Substitutions in a minibinder against a neutral metalloproteinase

The binder covered a patch near the C-terminal end of its target, a neutral metalloproteinase. There, helices presented tyrosines, small side chains and charged groups, bordered by largely polar loops.

Target sequence: MPIMTESASVRPVRRILDGRNDPDSPVSAREEGGAPSGDAVVDGAYDALGVTWDFFRTVYGRNSIDGRGGPVEAVVRTGEPAVAWQRSRILLGDGGVPPVEAFAEQFTAGIIHHTAELESYGEPGALAVSLGNVFGVLAKQYGLQHTVQEADWLFGRGVASSDGAGGSLKDPARFHQAAHMTEYDDTSGDDGGVHANAGIPGHAFYLVATELGGHAWDRAGRIWYKALMEYAARTTNFSAFRYATIGAARDLDWSTDVVAKAWSAVGVER

Starting binder, 82 residues: MKVFIIDTDKISKEKAKELKKLVEDIGEEFGVEEVKAFKIERKKGSKVDIEKLKEKLEKLEEENEDIDVNFSDDNTIFILLE

Predicted structure:
């Protein structure tokens, strides 16, 4: 076998499938390298998935969702309302092509599935949601080449907001998410409040990113990505992830104090 | 279970090396045969007395101002040297 086969030709292997209102029986709609299908939803998904794949590859060296260059699949027209990571695929809802940050959010869910396998309930579940939010926002910032000052820090989809957003890493309270442990929603609903409580680690990321300056994907994002890849486990909670991000910052020869202070600011001291 | 030792570079390199050795010796006592850069991994299938390990690490933390130990996660122990 050639010594450099994989590193010399690493490229996405995208597959866009048409769910035809049944995500359990999708059919092929476009393969990697194929000509545009002429279907705006299929071709838009193909392009957005490519941009998402390129972001993780270029910035973090990630070789696909599985880390091994495996195909990445997205299913359009699933007959379901939400974008999700399920069945080893990114499932799109019935409304056109979502923005790249939604693809990056689900791409991140896939990465977690292949790495830490964070539980879907309680603090580990909220951490997993926050990681999707973080890398979704970073993919948007990367595509726009925004600095931390230029970025809007918005993610998700919401009808109550004039900008159409459903969440903010900068101001979680604007979208009814917690920004501090004193606001932690200790509920049995929503898998233990995973969406509301995701605001806490998400806001910690925002604080690190703005303190470090420049482009968030480049420093804070590398800390978070390394923490996920090398320190996180199935049961990682907020306290444990604080230590993980401190370790990651140290591994990268960056300030651990900036990271520790951000977690303290959201109420995670130990 | 993994045990991570994180040297935050706030103490001397000599002190950090000394504290790392103490943690590693504790890990070896409990049958941990592999340490990855600031990590301790045990053999699959071995039964480690986790409560006794935690007790020894808690005592080490009590005896050393420069050690901060996190046990909040069932699969991971973090040890900060600072």
């Amino acid at each position: 076998m050639p010594i450099m086969t994989e590193s010399a030709s690493v490229r996405p292997v995208r597959r866009i499938l048409d769910g035809r209102n049944d995500p359990d029986s999708p059919v092929s709609a476009r393969e990697e390298g194929g000509a545009p299908s002429g279907d705006a939803v299929v071709d838009g998904a193909y392009d957005a998935l490519g941009v998402t794949w390129d972001f993780f590859r270029t910035v973090y060296g990630r070789n696909s969702i599985d880390g091994r260059g495996g195909p990445v699949e997205a299913v359009v027209r699933t007959g379901e309302p939400a974008v999700a990571w399920q069945r080893s695929r990114i499932l799109l809802g019935d409304g056109g092509v979502p923005p790249v940050e939604a693809f990056a959010e689900q791409f991140t869910a896939g990465i977690i599935h292949h790495t830490a396998e964070l539980e879907s309930y309680g603090e580990p579940g909220a951490l997993a949601v926050s990681l999707g939010n973080v890398f979704g926002v970073l993919a948007k910032q990367y595509g726009l080449q925004h600095t931390v000052q230029e970025a809007d820090w918005l993610f998700g989809r919401g009808v109550a907001s004039s900008d159409g957003a459903g969440g903010s890493l900068k101001d979680p309270a604007r979208f009814h998410q917690a920004a501090h442990m004193t606001e932690y929603d200790d509920t049995s609903g929503d898998d233990g409040g995973v969406h509301a409580n995701a605001g806490i680690p998400g806001h910690a990321f925002y604080l690190v990113a703005t303190e470090l300056g420049g482009h968030a994907w480049d420093r804070a994002g590398r800390i978070w990505y390394k923490a996920l890849m090398e320190y996180a486990a199935r049961t990682t909670n907020f306290s444990a992830f604080r230590y993980a991000t401190i370790g990651a910052a140290r591994d990268l020869d960056w300030s651990t104090d900036v990271v520790a202070k951000a977690w303290s600011a959201v109420g995670v001291e130990r | 279970m993994k045990v991570f030792i994180i040297d935050t570079d706030k103490i001397s390199k000599e002190k950090a090396k000394e504290l790392k050795k103490l943690v590693e010796d504790i890990g070896e006592e409990f049958g941990v045969e592999e340490v990855k850069a600031f990590k301790i991994e045990r053999k699959k299938g071995s039964k480690v007395d986790i409560e006794k390990l935690k007790e020894k690490l808690e005592k080490l933390e009590e005896e050393n101002e420069d050690i901060d130990v996190n046990f909040s996660d069932d699969n991971t122990i973090f040890i900060l040297l600072e």

All structures and outcomes were computed, with each effect judged by comparing modelled interfaces, and nothing was measured. Below, residues numbered up to 82 belong to the binder and those from 230 onward to the target. Each trial was compared with the parent sequence, the best design up to that point.

In the starting model, binder strand residues Phe4, Ile6, Phe78 and Leu80 lay against a target surface formed by Tyr231, Ala240, Tyr243, Ala244, Ile246 and Gly247. Around them, binder Lys10 paired with target Asp257, Glu61 and Asp68 paired with Arg270, and Asn70, Ser72, Asp73 and Asn75 hydrogen-bonded along the target from Thr235 to Ser239.

Trial 1 combined p.Asp7Ile, p.Thr8Ser and p.Glu62Lys, and the modelled interface deteriorated. Ile7 kept the hydrogen bond to target Arg250, which used the backbone and so needed no particular side chain. Ser8, a methyl group smaller than threonine, only grazed Thr256, and helix position 62 made no steady contact in either form. The Lys10 salt bridge to Asp257 also disappeared, which may have contributed.

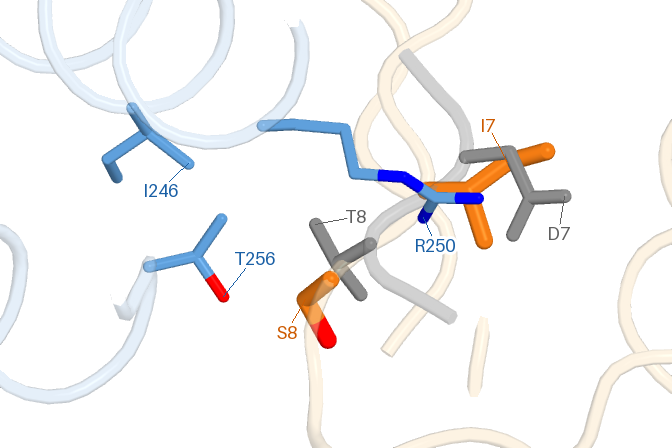
Substitutions p.Asp7Ile and p.Thr8Ser near target Ile246, Arg250 and Thr256, with old side chains in gray, new ones in orange and target residues in blue. In every panel, a dashed line is a polar contact in that particular model; the discussion ignores those that don't recur across predictions.

Trial 2, with p.Val3Gln, p.Val35Gln and p.Asn70Tyr, brought a large predicted loss. Asn70 had hydrogen-bonded to target Ser239 and rested on Tyr243, but the variant could not be placed reliably, leaving no new contacts to compare. Neither valine had held the target. Since valine favors strands, replacing two with glutamine may have unsettled the binder's own sheet.

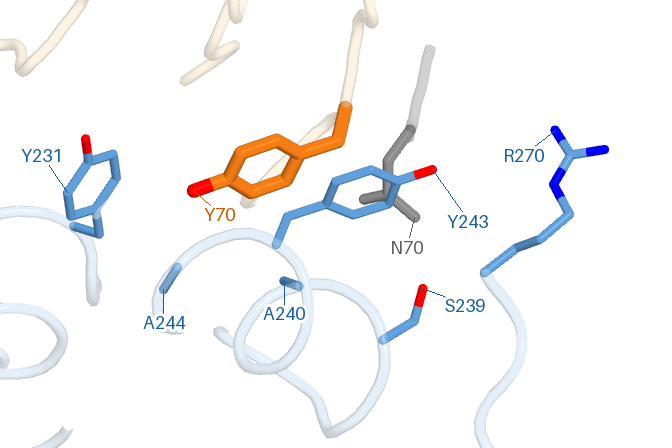
Substitution p.Asn70Tyr near target Ser239, Ala240 and Tyr243.

In trial 3, p.Lys10Gln, p.Asp73Val, p.Asn75Thr and p.Phe78His were predicted to weaken binding greatly. No dependable binding position emerged. Phe78 had lain against target Tyr231, Ala240, Tyr243 and Ala244, a largely nonpolar site that probably suited the smaller, polar histidine poorly. The charge pairing with Asp257 and both side chains bonded to Thr235 were replaced too, so the causes could not be separated.

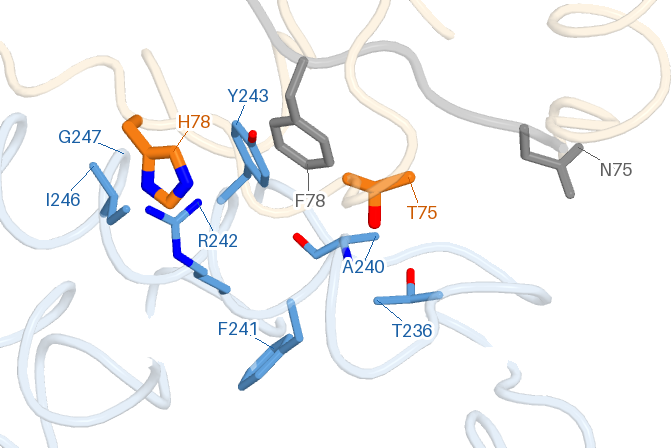
Substitutions p.Phe78His and p.Asn75Thr, laid onto the parent's pose, near target Thr236, Ala240 and Tyr243.

Trial 4 introduced p.Phe4Tyr, p.Glu29Lys, p.Phe30Glu and p.Ile40Val, for a predicted loss. Tyr4 stayed against target Tyr231 and added a hydrogen bond to the Glu230 backbone, while the other positions remained off the interface. These contacts did not explain the result. A charge in place of the helix's Phe30 might have disturbed the fold.

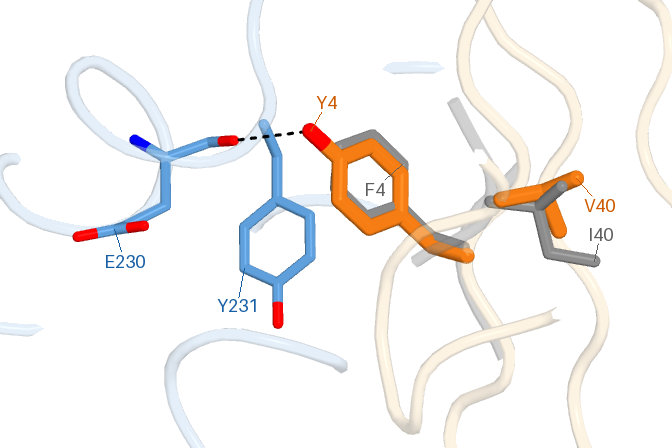
Substitutions p.Phe4Tyr and p.Ile40Val, shown with target Glu230 and Tyr231.

With p.Lys10Leu, p.Ser72Gln and p.Asn75Arg in trial 5, the modelled interface deteriorated sharply. Uncharged Leu10 could not pair with target Asp257. Gln72 leaned on Ala240 in place of serine's hydrogen bonds to Asn237, and Arg75 gave up Ala233 and Thr235. Binder Asn70 also lost its bond to Ser239. The longer side chains apparently fitted this polar edge poorly.

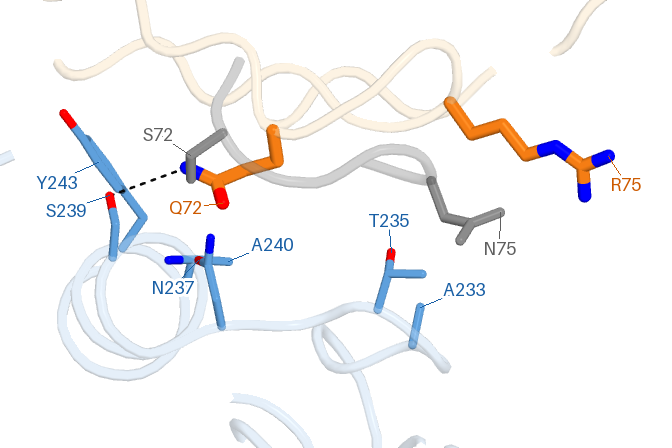
Substitutions p.Ser72Gln and p.Asn75Arg near target Ala233, Thr235, Asn237 and Ala240.

Trial 6 made p.Asp7Asn, p.Phe38Gly and p.Asn75Asp, and the modelled interface improved. Asn7 preserved the backbone bond to target Arg250, and loop position 38 stayed out of contact. Asp75 kept asparagine's size and its contact with Ala233 while bonding more extensively to Thr235, including its backbone. Binder Asp74 also settled against Thr235, although Asp73 lost its bond there. A short hydrogen-bond acceptor plausibly suited this loop, but its effect was not isolated. All three substitutions entered the parent sequence.

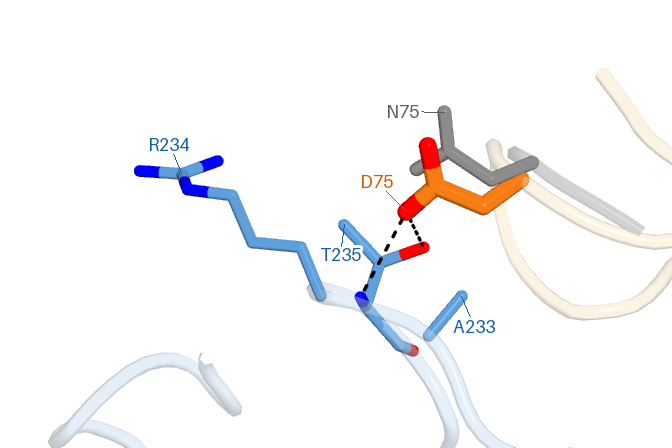
Substitution p.Asn75Asp beside target Ala233, Arg234 and Thr235.

Trial 7 tested p.Phe4Asn, p.Asn7His and p.Lys10Glu, which produced a large predicted loss. Asn4 still touched target Tyr231 but offered no aromatic face, while His7 kept the backbone bond to Arg250 and added packing. Glu10 put a negative charge beside Asp257, where lysine had formed a salt bridge. That repulsion was a likely contributor, and new bonds from binder Asp9 to Ser255 and Thr256 did not rescue the design.

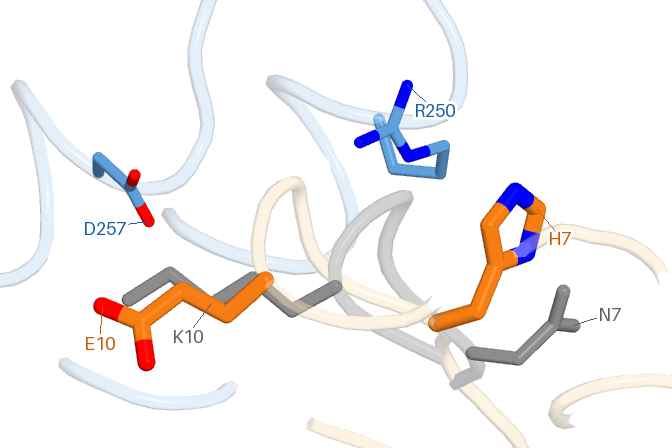
Substitutions p.Asn7His and p.Lys10Glu near target Arg250 and Asp257.

In trial 8, p.Ile6Met, p.Asp74Asn and p.Asp75Ser were predicted to weaken binding. Met6 reached target Tyr243 as well as Gly247. However, Asn74 scarcely met Thr235, and Ser75 retained a hydrogen bond to it without aspartate's packing or backbone bonds. The looser hold on this loop may have outweighed the added nonpolar contact.

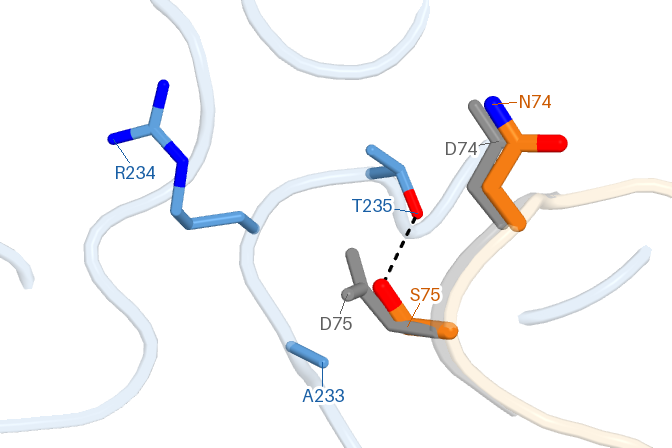
Substitutions p.Asp75Ser and p.Asp74Asn beside target Ala233, Arg234 and Thr235.

Trial 9 brought together p.Phe4Tyr, p.Ser72Leu and p.Asp73His, and the modelled interface deteriorated markedly. Tyr4 again bonded to the target's Glu230 backbone. Leu72, like glutamine earlier, traded the Asn237 bonds for contact with Ala240, and His73 touched Thr235 but no longer Thr236. The bond from binder Asn70 to Ser239 vanished again, suggesting that bulk at position 72 displaced its neighbors.

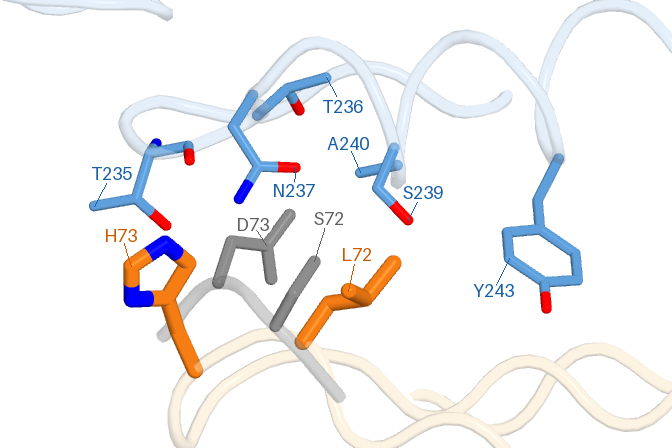
Substitutions p.Ser72Leu and p.Asp73His near target Thr235, Thr236, Asn237 and Ala240.

For trial 10, the substitutions were p.Ile6Arg, p.Asp68Ser, p.Phe78Met and p.Leu80Ser, and the predicted loss was large. The binder's placement became uncertain. Ile6 had covered target Gly247, while Asp68, Phe78 and Leu80 had all met Tyr243. Adding charge, removing a ring and shrinking a leucine probably undermined this nonpolar center, and Ser68 could not replace the salt bridge to Arg270.

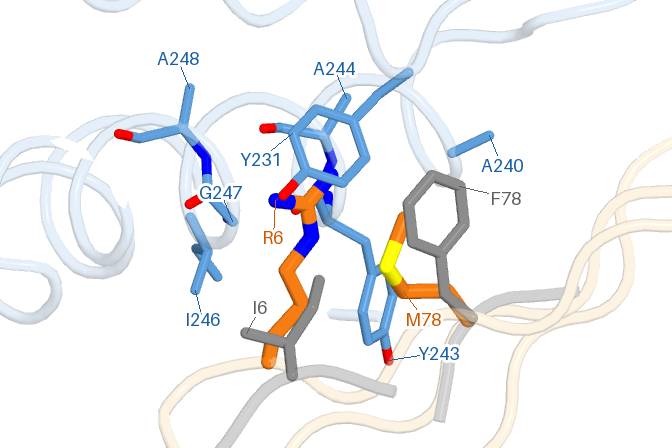
Substitutions p.Ile6Arg and p.Phe78Met, laid onto the parent's pose, near target Tyr231, Tyr243 and Gly247.

Trial 11 carried p.Ile6Val, p.Ser72Asp and p.Phe78Arg, which were expected to weaken binding severely. Again no trustworthy arrangement was found. Val6 shortened the side chain facing target Gly247, and Asp72 replaced the serine bonded to Asn237. Arg78 put a charge where a ring had lain among tyrosines and alanines, a plausible but unisolated cause.

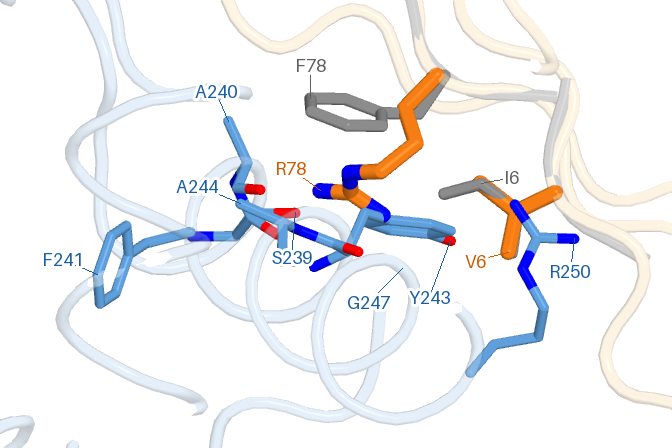
Substitutions p.Phe78Arg and p.Ile6Val, laid onto the parent's pose, near target Ala240, Tyr243, Ala244 and Gly247.

After p.Asp68Phe, p.Asn70Val, p.Asp73Asn and p.Leu80Met in trial 12, the modelled interface deteriorated substantially. Phe68 lay against target Arg270 but lacked aspartate's salt bridge and its hydrogen bond to Tyr243. Val70 and Met80 still touched Tyr243, though valine could not bond to Ser239. Asn73 only brushed Thr235, and binder Ser72 let go of Asn237. Packing alone seemed a poor replacement for these polar links.

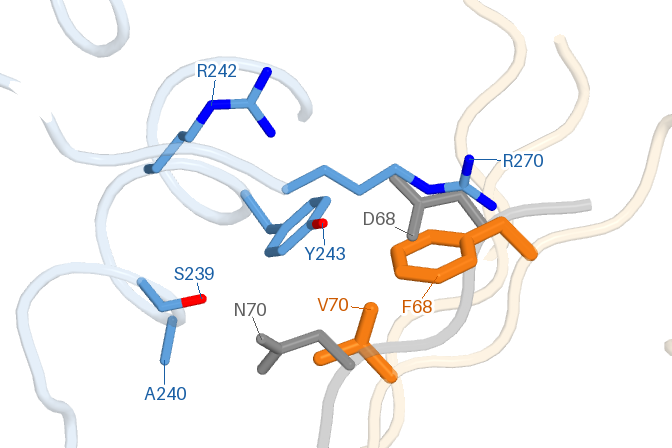
Substitutions p.Asn70Val and p.Asp68Phe near target Ser239, Tyr243 and Arg270.

Trial 13 joined p.Asn7Ile, p.Arg42Pro, p.Asn70Tyr and p.Asp73Glu, and gave a predicted gain. Tyr70 spread over target Ser239, Ala240 and Tyr243 and hydrogen-bonded to Asn237, which binder Ser72 released. A ring tipped with a hydroxyl plausibly suited this boundary between nonpolar and polar surface. Ile7 and Glu73 made only glancing contacts, and Pro42 no steady one. Elsewhere, binder Ile5 bonded to Arg250, Ile6 reached Ile246 and Asp9 bonded to Ser255. All four substitutions were carried forward. Tyr70 had also been present in trial 2, so its accompanying changes evidently mattered.

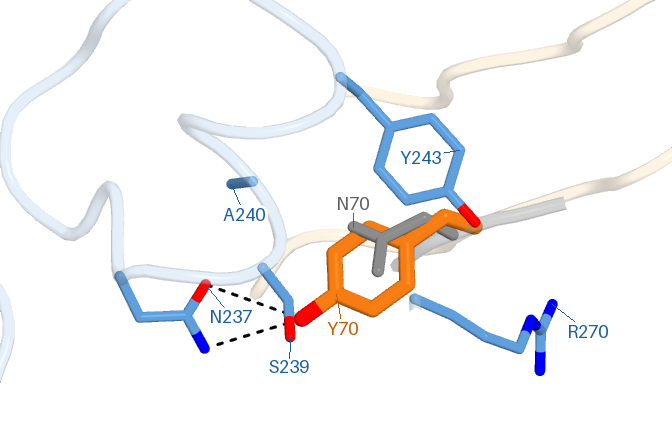
Substitution p.Asn70Tyr near target Asn237, Ser239, Ala240 and Tyr243.

Trial 14 applied p.Asp9Ser, p.Tyr70Gly and p.Glu73Asn, with a steep predicted loss. Asp9 had been hydrogen-bonding along target Ser255, Thr256 and Asp257, whereas the shorter, neutral Ser9 held none of them. Gly70, having no side chain, gave up Asn237 and nearly all of tyrosine's packing. Asn73 rested on Thr235, but this apparently could not offset losing two anchors together.

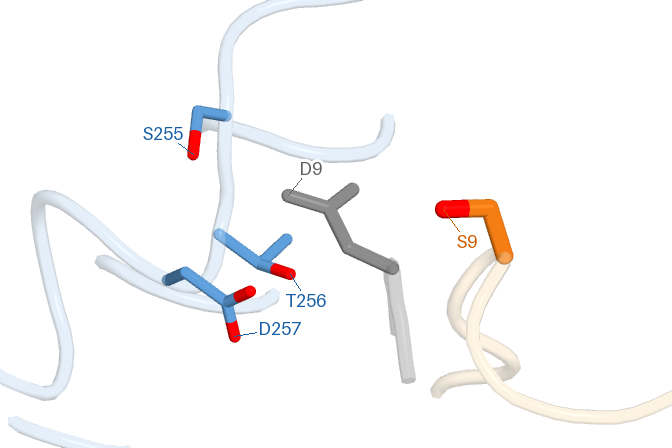
Substitution p.Asp9Ser beside target Ser255, Thr256 and Asp257.

In trial 15, p.Ile6Val, p.Ile7Met and p.Phe78Tyr were predicted to weaken binding. Val6 kept target Gly247 and touched Tyr231 but lost Ile246 and Arg250, while Met7 lay against Arg250. Tyr78 remained on Ala240 and Tyr243, exchanging its packing on Tyr231 for a bond to that residue's backbone. Binder Asp9 lost part of its network. Reduced nonpolar coverage or that loosened loop could have accounted for the result.

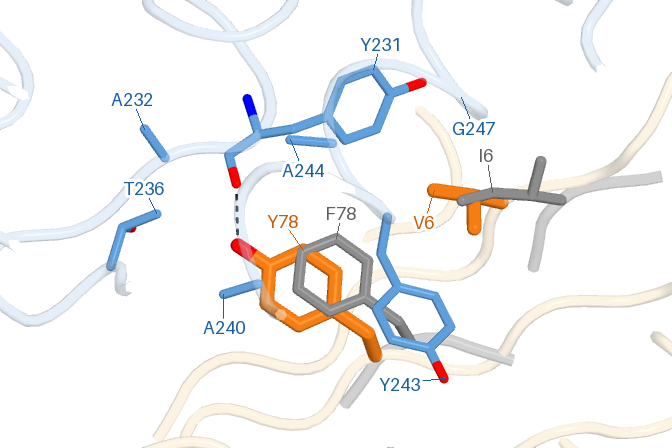
Substitutions p.Phe78Tyr and p.Ile6Val near target Tyr231, Ala240, Tyr243 and Gly247.

With p.Thr8Ser, p.Glu24Leu and p.Ala37Pro in trial 16, the modelled interface improved. Position 8 skimmed the target before and after, and neither helix residue 24 nor loop residue 37 engaged it. Nearby, binder Asp9 gained a salt bridge to Arg250, Ile7 took over the backbone bond to Arg250 from Ile5, and Ile6 reached Tyr243. The benefit seemed indirect, perhaps a shift in how the first strand sat, and Ser8 had also appeared in the loss of trial 1. All three substitutions joined the parent sequence.

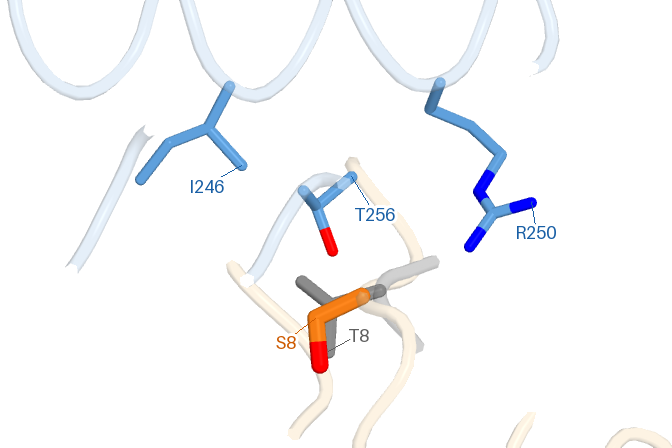
Substitution p.Thr8Ser near target Ile246, Arg250 and Thr256.

Trial 17 comprised p.Asp68Leu, p.Asp74Glu and p.Leu80Val, and the modelled interface deteriorated greatly. Leu68 touched target Tyr243 and Arg270 but, like phenylalanine before it, made neither polar link. Glu74 lost Ala233 and the backbone bond to Thr235, and the shorter Val80 no longer reached Ile246. Binder Val69 also released Arg270, and Lys36 lost a salt bridge to Glu230. The missing carboxylate at position 68 was probably part of the cause.

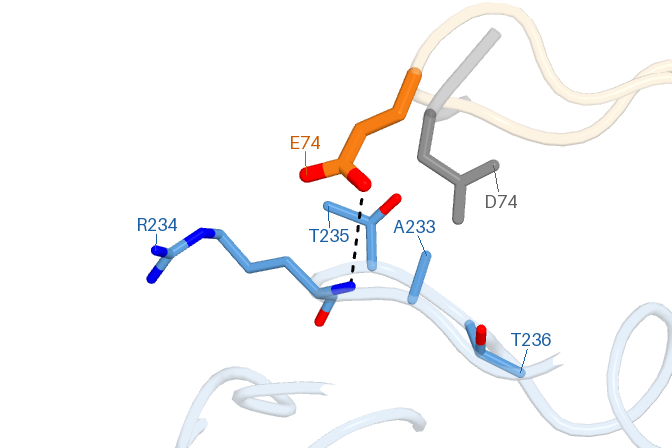
Substitution p.Asp74Glu beside target Ala233, Arg234, Thr235 and Thr236.

The best design overall came from trial 16. It had a confidently modelled interface and a large predicted gain over the start, from which it differed by p.Asp7Ile, p.Thr8Ser, p.Glu24Leu, p.Ala37Pro, p.Phe38Gly, p.Arg42Pro, p.Asn70Tyr, p.Asp73Glu and p.Asn75Asp.

Final binder: MKVFIIISDKISKEKAKELKKLVLDIGEEFGVEEVKPGKIEPKKGSKVDIEKLKEKLEKLEEENEDIDVYFSEDDTIFILLE

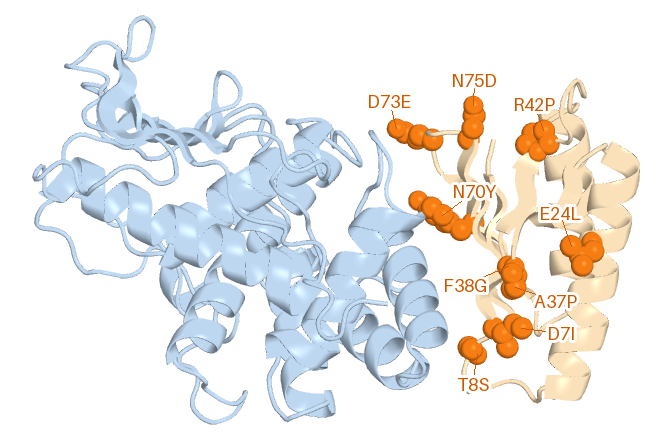
The final complex, with the target in pale blue, the binder in pale orange and side chains that differ from the start as orange spheres.

Because substitutions always came in groups, each preference remained an inference. The predictions favored a nonpolar center, with binder Phe4 and Phe78 against target Tyr231, Phe78 also on Ala240 and Tyr243, Ile6 over Gly247, and both Ile6 and Leu80 reaching Tyr243 and Ile246. Beside it, they favored a tyrosine at position 70 that could pack on the helix while bonding to Asn237.

At the rim, the predictions favored complementary charges: binder Asp68 and Glu61 for target Arg270, Lys10 for Asp257, Lys36 for Glu230, and Asp9 for both Arg250 and the stretch from Ser255 to Asp257. Position 7 worked mainly through its backbone. Short side chains suited the loop around Thr235, where Asp74 kept a steady hold in the final model although Asp75 did not. The changes to avoid, by these predictions, were charged or smaller residues in the nonpolar center, bulk at position 72, an acid facing Asp257, and removal of the carboxylate at position 9 or 68.